Scientist: The target is a DUF3515 domain-containing protein from Micrococcales.

Target sequence: MSTRSRPARVRRASVALIASAPLALAGCAGTVNLEAAPESNAYACAEISVRLPDEVAGLDRRATNAQATAAWGDPAAVIYRCGLPAPGPSELPCFTVDGVDWLLDESDAPRYVFTTYGREPATEVIVDNDVVRGPDALRPLSVAVASTEPTAQCLAATDVFAGGSVAPQGDPPADE

Starting minibinder sequence: QRNFAVDYLKNANEVIVSLFSPDYPLLGSDEELKEEYQKRIDEVESKEELIELLEEAVEAFPEQSAFLEVAIRLLKE

Structure prediction before any mutation:
Amino acid sequence: MSTRSRPARVRRASVALIASAPLALAGCAGTVNLEAAPESNAYACAEISVRLPDEVAGLDRRATNAQATAAWGDPAAVIYRCGLPAPGPSELPCFTVDGVDWLLDESDAPRYVFTTYGREPATEVIVDNDVVRGPDALRPLSVAVASTEPTAQCLAATDVFAGGSVAPQGDPPADE
Amino acid sequence: QRNFAVDYLKNANEVIVSLFSPDYPLLGSDEELKEEYQKRIDEVESKEELIELLEEAVEAFPEQSAFLEVAIRLLKE
Repeated sequence: MSTRSRPARVRRASVALIASAPLALAGCAGTVNLEAAPESNAYACAEISVRLPDEVAGLDRRATNAQATAAWGDPAAVIYRCGLPAPGPSELPCFTVDGVDWLLDESDAPRYVFTTYGREPATEVIVDNDVVRGPDALRPLSVAVASTEPTAQCLAATDVFAGGSVAPQGDPPADE
Repeated sequence: QRNFAVDYLKNANEVIVSLFSPDYPLLGSDEELKEEYQKRIDEVESKEELIELLEEAVEAFPEQSAFLEVAIRLLKE
């Protein structure tokens, strides 16, 4: 009489325990070690952080170990961090994605650093451009960042500097 | 189009789990106090108990207060 010395229900409960198995690899990828920014406890950072997508550029979100941070991919190819000092006027290229102005620092390519302009505190997005194109990371993240109010914007001659300094980013004219 | 109200409730739970996990060092906090609250959160049996515990936690963890307050707001919606 095979009364199931192991009830199938016990093995179905063990299947729930097996959810820690390789099929749940996102949890097995480990935590990304990051550092909180100085103003990570700003309300703006909390509002952005709770709106972040589970997936960016086809990459799954991973756990991080710092407030107001996030990471996508294994190895991490997109990193978010909120709570930085807002940048002053800058010669870096500026472009707009979904109403959010970003300064691009490509000096350490293929590692691109995008920093919000005109939002306090600032948000940075770090992209491995060998894996992810900047716009593909910034588009979904700009939706979350747009939950906050800007205090300035890049100069309006173009939304993106094209191979040179069109104008330094500064306080825009008030237009409310 | 995603429903941000439904996502907020989901994200509040994720904030709570992430913030009080063993692998998430709290900025400027007492690790013994974090472990105490993690145990109390694991013992909560209702949303109302969770909200009350998080309202207490806002004062206990001032360096995480914005995230705790946003989580409380999302739970109340």

All structures and binding changes here come from a model's prediction of each variant's interface, not from measurement.

The binder's Arg73, in helix 4, forms a salt bridge with target Glu47 and lies near the like-charged target Arg51. Does phenylalanine in place of Arg73 make the binder stick better?

Colleague: No, predicted binding is worse, so the starting design remains the running best. The binder shifts, and Phe73 finds no lasting partner. The lost bridge need not be the cause, since a bulky aromatic ring may simply sit poorly beside this charged patch.

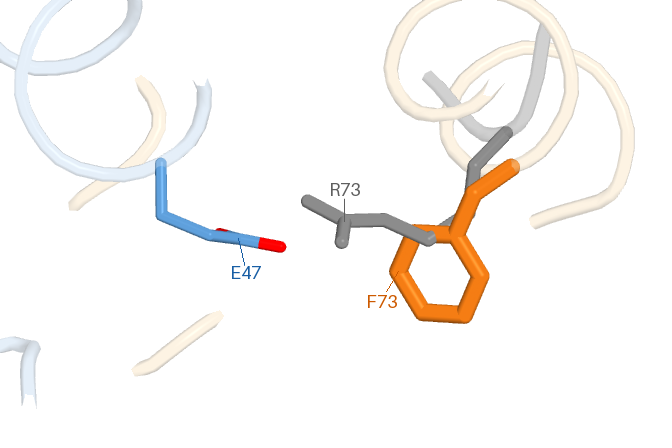
Phenylalanine in place of Arg73 near target Glu47, with the old side chain gray, the new one orange and the target's residues blue. Here and below, any dashes link polar atoms that lie close in one sampled model; the discussion ignores those that don't recur across predictions.

Scientist: The binder's Ala66, also in helix 4, rests against target Asn41 and Tyr43, and its backbone hydrogen-bonds to that asparagine. Is binding impaired by glutamate in place of Ala66?

Colleague: Yes, the prediction is impaired binding. Glu66 keeps those contacts and adds target Ala42, but the pose moves. A longer, charged side chain is probably awkward where the backbone comes so close to the target.

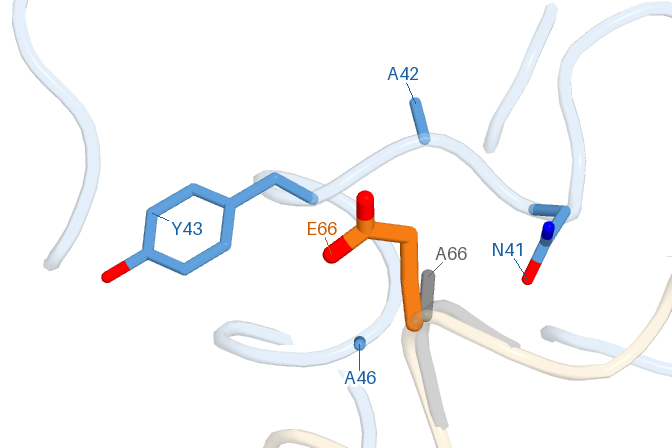
Glutamate in place of Ala66 beside target Asn41, Ala42, Tyr43 and Ala46, with the old binder laid onto the new pose.

Scientist: One turn along, binder Glu69 leans on target Tyr43 and hydrogen-bonds to it. Is leucine in place of Glu69 likely to be harmful?

Colleague: No, it is predicted to be neutral, and the swap is not kept. Leu69 only grazes Tyr43 in a shifted pose, which suggests that the hydrogen bond contributes little.

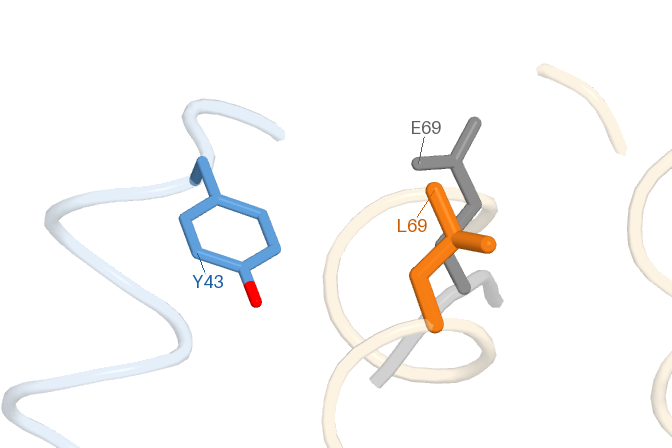
Leucine in place of Glu69 beside target Tyr43.

Scientist: The binder's Val70 sits in helix 4 against target Ala46 and Val50. Would you call tryptophan in place of Val70 beneficial, detrimental or neutral?

Colleague: Strongly detrimental, by the prediction. The mutant cannot be placed reliably on the target, so its contacts are unknown. The large indole ring likely cannot fit where valine meets the target's helix.

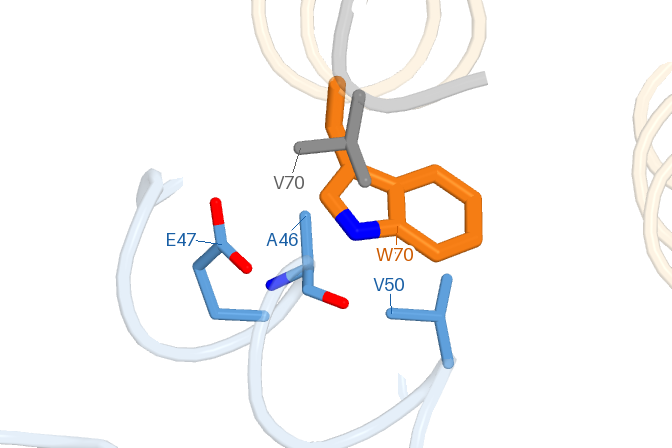
Tryptophan in place of Val70, laid onto the earlier pose beside target Ala46, Glu47 and Val50.

Scientist: In helix 1, binder Lys10 makes a salt bridge with target Asp54. Does arginine in place of Lys10 tighten the hold?

Colleague: No, computed binding stays roughly where it was, and lysine stays. The pose shifts and Arg10 has no consistent contact despite keeping the charge, so this bridge seems dispensable.

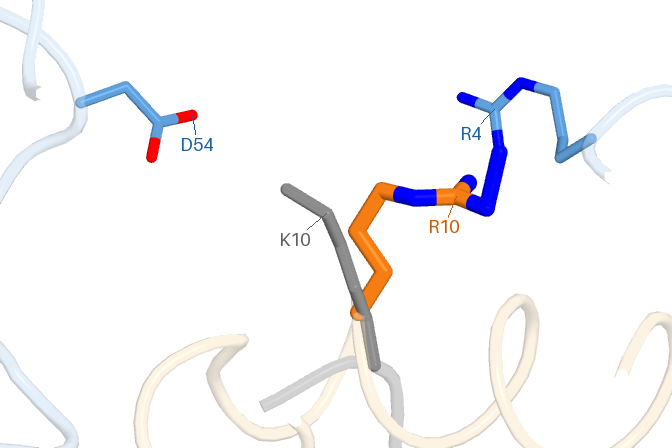
Arginine in place of Lys10, with target Arg4 and Asp54.

Scientist: Back to the binder's Ala66, against target Asn41 and Tyr43. Does isoleucine in its place impair binding?

Colleague: Yes, modelled binding is severely impaired. Ile66 still touches both residues, but the binder moves, and target Asn41 loses its hydrogen bonds to the backbone at binder positions 62, 65 and 66 and to the Ser65 side chain. The branched side chain probably wedges this segment away from the asparagine.

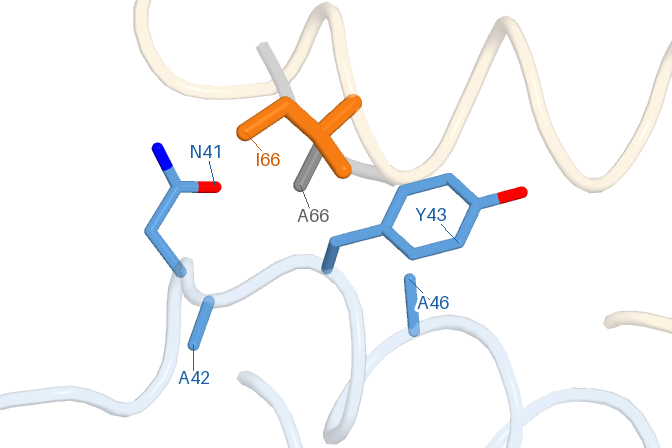
Isoleucine in place of Ala66 beside target Asn41, Ala42, Tyr43 and Ala46.

Scientist: The backbone of binder Pro62, in a loop, bonds to target Asn41, while Phe67 in helix 4 nestles among target Cys45, Ala46, Ser49, Gln67 and Ala68. Are glutamate in place of Pro62 and tyrosine in place of Phe67 likely to do harm together?

Colleague: Yes, great harm is predicted, and no trustworthy pose emerges. Tyrosine may push a hydroxyl into a snug site, or losing proline may loosen the loop. The pair does not let us separate the two.

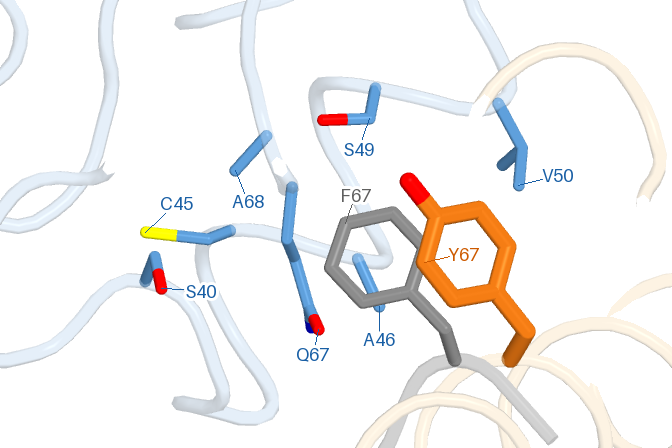
Tyrosine in place of Phe67 among target Cys45, Ala46, Ser49, Gln67 and Ala68.

Scientist: The binder's Leu19, in helix 1, has no regular target contact, and its loop residue Asp23 just brushes target Asn65. Which label fits alanine in place of Leu19 with asparagine in place of Asp23?

Colleague: Detrimental, as modelled. In a shifted pose, Asn23 bonds to the backbone of target Leu34 and lies against target Glu35. Those new contacts don't explain the decline, though trimming Leu19 might weaken the binder's own packing.

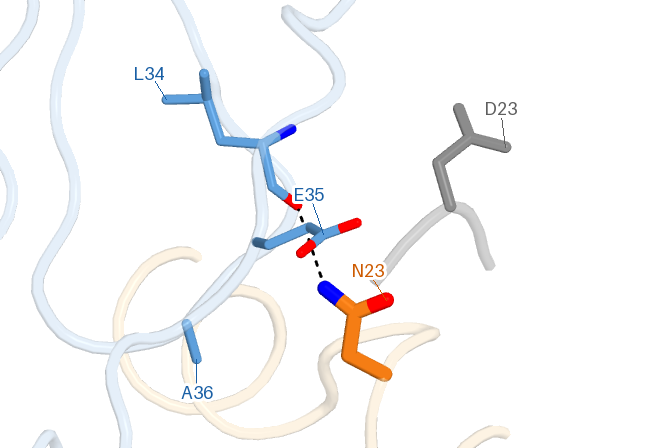
Asparagine in place of Asp23 near target Leu34, Glu35 and Ala36, with the old binder laid onto the new pose.

Scientist: The binder's loop residue Gln64 skims target Asn41 and Gln67, and Leu74 in helix 4 rests on target Val50. Does it stick better with glutamate in place of Gln64 and glutamine in place of Leu74?

Colleague: No, it is expected to bind worse. The pose shifts, though both positions keep their neighbours. A polar amide may cover Val50 less well than leucine, or the added charge may be unwelcome; neither swap is isolated.

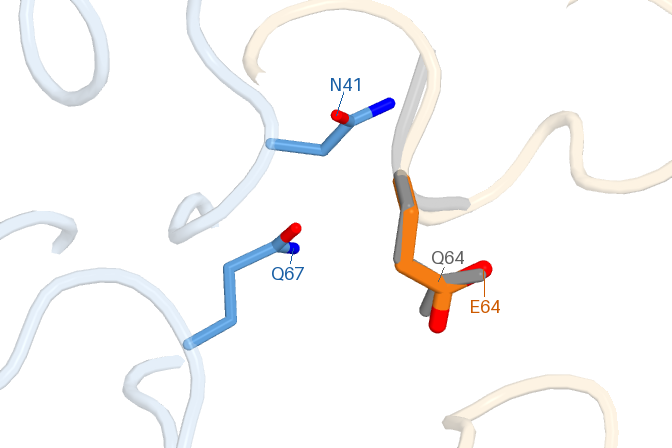
Glutamate in place of Gln64 near target Asn41 and Gln67.

Scientist: Binder Ala66 touches target Asn41 and shares target Tyr43 with binder Glu69. Is binding impaired by tyrosine in place of Ala66 plus phenylalanine in place of Glu69?

Colleague: Yes, predicted binding falls sharply, with no dependable placement. Crowding at 66 would fit the earlier swaps there, but the ring at 69 may contribute.

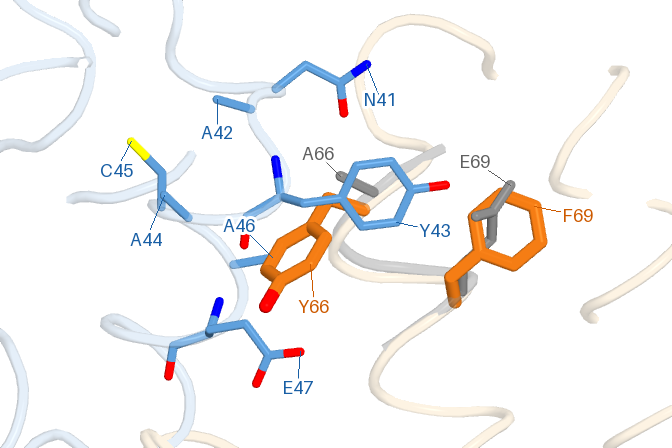
Tyrosine in place of Ala66 and phenylalanine in place of Glu69, laid onto the earlier pose beside target Asn41 through Glu47.

Scientist: The binder's loop residue Tyr24 lies along target Asn65, Ala66 and Gln67, bonding to the backbone of the last. Is phenylalanine in place of Tyr24 likely to hurt, together with leucine in place of the binder's Ala66, next to target Asn41 and Tyr43?

Colleague: Yes, the computed loss is large, and the pose is too uncertain to read. Phenylalanine lacks the hydroxyl for that bond, but extra bulk at 66 could be enough to account for the result.

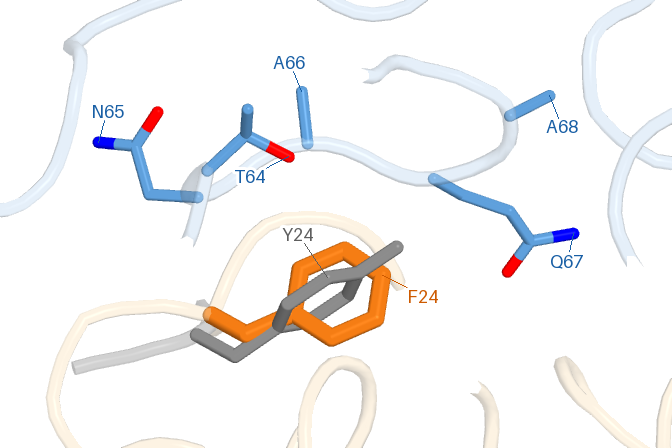
Phenylalanine in place of Tyr24 beside target Thr64 through Ala68.

Scientist: Next in that loop, binder Pro25 rests against target Asn65. Is isoleucine in place of Pro25 beneficial, detrimental or neutral?

Colleague: Beneficial in the prediction, and this mutant becomes the running best. Ile25 makes a backbone-to-backbone hydrogen bond with Asn65, and as the pose adjusts, binder Asp23 gains a bond to target Thr31. Proline has no amide hydrogen and restricts the backbone, so removing it may matter more than adding isoleucine.

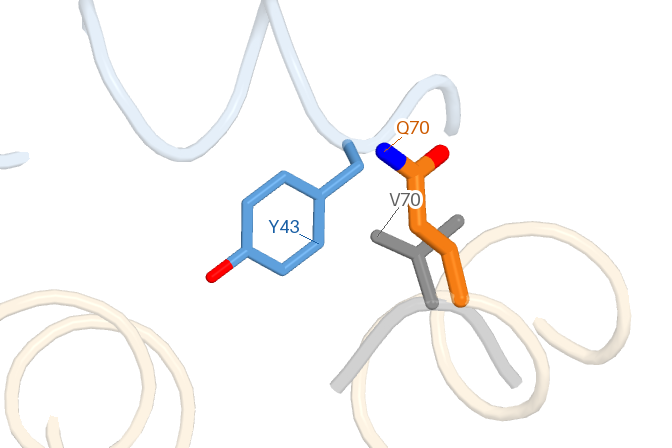
Glutamine in place of Val70 near target Tyr43, with the old binder laid onto the new pose.

Scientist: That skips a mutant which comes before the swap at 25 and is compared with the starting design. Binder Lys10 pairs with target Asp54, and Val70 sits on target Ala46 and Val50. Do asparagine in place of Lys10 and glutamine in place of Val70 improve binding?

Colleague: No, predicted binding is worse, and neither swap is kept. The binder takes a different pose, with Asn10 lacking a stable partner and Gln70 against target Tyr43. A polar side chain plausibly suits valine's nonpolar site poorly, though either swap could contribute. The design with Ile25 is the one carried forward.

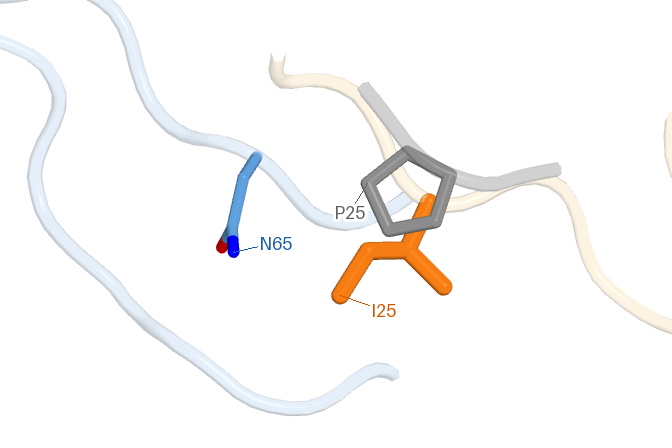
Isoleucine in place of Pro25 beside target Asn65, with the old binder laid onto the new pose.

Scientist: In helix 1 of the running best, Asn11 bonds to the backbone of target Val50, and Val17 touches target Leu23. Is binding impaired by arginine in place of Asn11 with aspartate in place of Val17?

Colleague: Not at all; it is predicted to be enhanced, and both swaps join the running best. In a shifted pose, Arg11 bonds to the backbone of target Leu52 and forms a salt bridge with target Asp54, although target Arg61 is close. Asp17 only brushes target Arg4 and Pro7. Better charge pairing may help, but neither swap can take the credit alone.

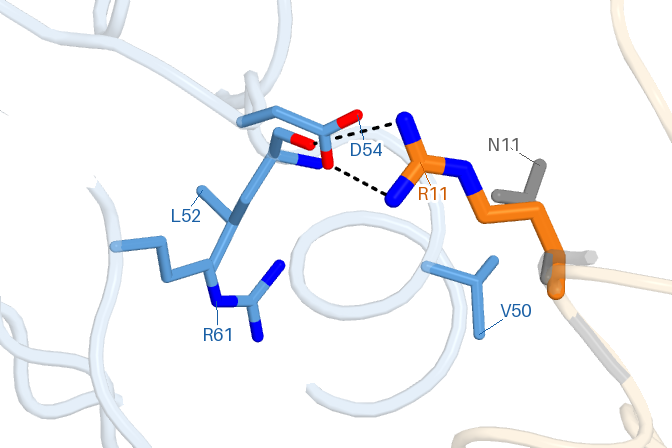
Arginine in place of Asn11 near target Val50, Leu52, Asp54 and Arg61.

Scientist: Binder Ser21, in a loop, has no settled contact, while Phe67 still meets target Cys45, Ala46, Ser49, Gln67 and Ala68. Are histidine in place of Ser21 and leucine in place of Phe67 likely to be harmful?

Colleague: Yes, harmful as modelled, so both are dropped. The binder shifts, His21 finds no partner, and Leu67 retains only target Ala46. Leucine probably underfills the ring's site, though an effect of histidine cannot be excluded.

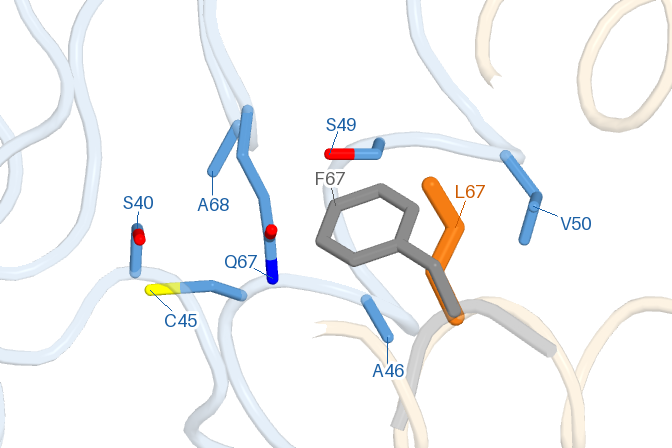
Leucine in place of Phe67 among target Cys45, Ala46, Ser49, Gln67 and Ala68.

Scientist: Binder Arg73 still bridges to target Glu47, close to target Arg51. How would you label serine in place of Arg73?

Colleague: Neutral, by the prediction, and arginine stays. Ser73 makes no persistent contact in the shifted pose. Losing the attraction to Glu47 may be offset by relief from Arg51, which suggests that phenylalanine's trouble lies in its bulk or nonpolar character, albeit in an earlier design.

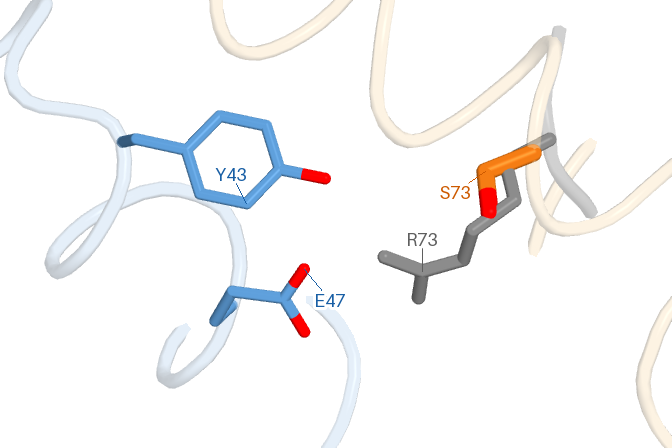
Serine in place of Arg73 near target Tyr43 and Glu47.

Scientist: The binder's Ser46 is in a loop with no regular target contact. Does threonine in place of Ser46 make it stick better?

Colleague: No, expected binding is about the same, and the swap is not kept. The pose moves, but Thr46 also leaves the target alone, so its extra methyl presumably has little to act on.

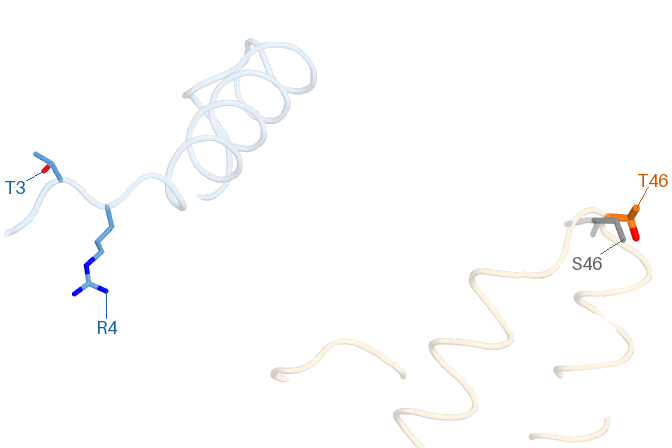
Threonine in place of Ser46, with target Thr3 and Arg4.

Scientist: Binder Arg11 engages target Asp54 and the backbone of target Leu52, near target Arg61. Is binding impaired by lysine in place of Arg11?

Colleague: No, computed binding is preserved, and the running best stands. The pose shifts, and Lys11 bonds to the backbone of target Val50 instead. Arginine's particular contacts therefore seem unnecessary; the earlier gain may owe something to positive charge here, to Asp17, or to both.

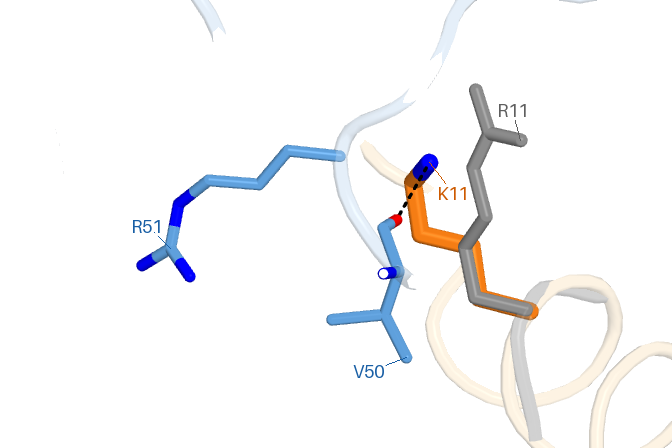
Lysine in place of Arg11 near target Val50 and Arg51, with the old binder laid onto the new pose.

Scientist: Which design is best overall?

Colleague: The one with arginine in place of Asn11, aspartate in place of Val17 and isoleucine in place of Pro25. It is predicted to bind far better than the start, with a confidently modelled interface.

Final sequence: QRNFAVDYLKRANEVIDSLFSPDYILLGSDEELKEEYQKRIDEVESKEELIELLEEAVEAFPEQSAFLEVAIRLLKE

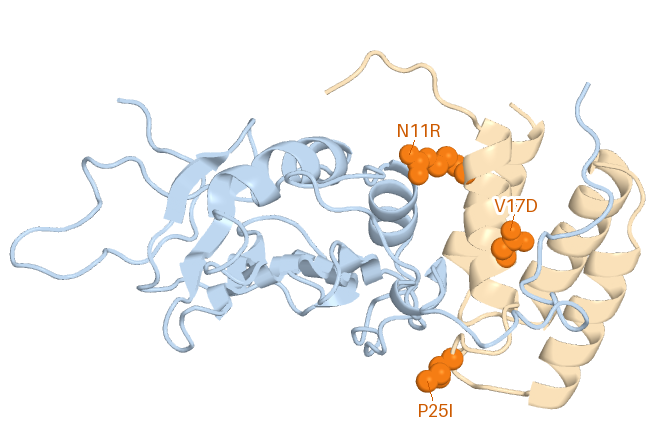
The whole final complex, with the target pale blue, the binder pale orange and the side chains that differ from the start as orange spheres.

Scientist: What does this target want from a binder?

Colleague: The predictions favor a closely fitted helix 4. A small Ala66 appears to let the surrounding binder backbone bond to target Asn41. Phe67 fills the site between the target's helix and its Gln67 and Ala68, while nonpolar Val70 and Leu74 cover target Val50.

In the binder's loop, they favor Tyr24 followed by a residue such as isoleucine, whose backbone can pair with target Asn65. In helix 1, they favor arginine or lysine at 11 together with Asp17. The polar contacts of binder Lys10, Glu69 and Arg73 each look dispensable.

They argue against larger residues at 66, tryptophan at 70 and phenylalanine at 73. Less certainly, since those swaps come in pairs, they also disfavor glutamine at 70 or 74 and tyrosine or leucine at 67.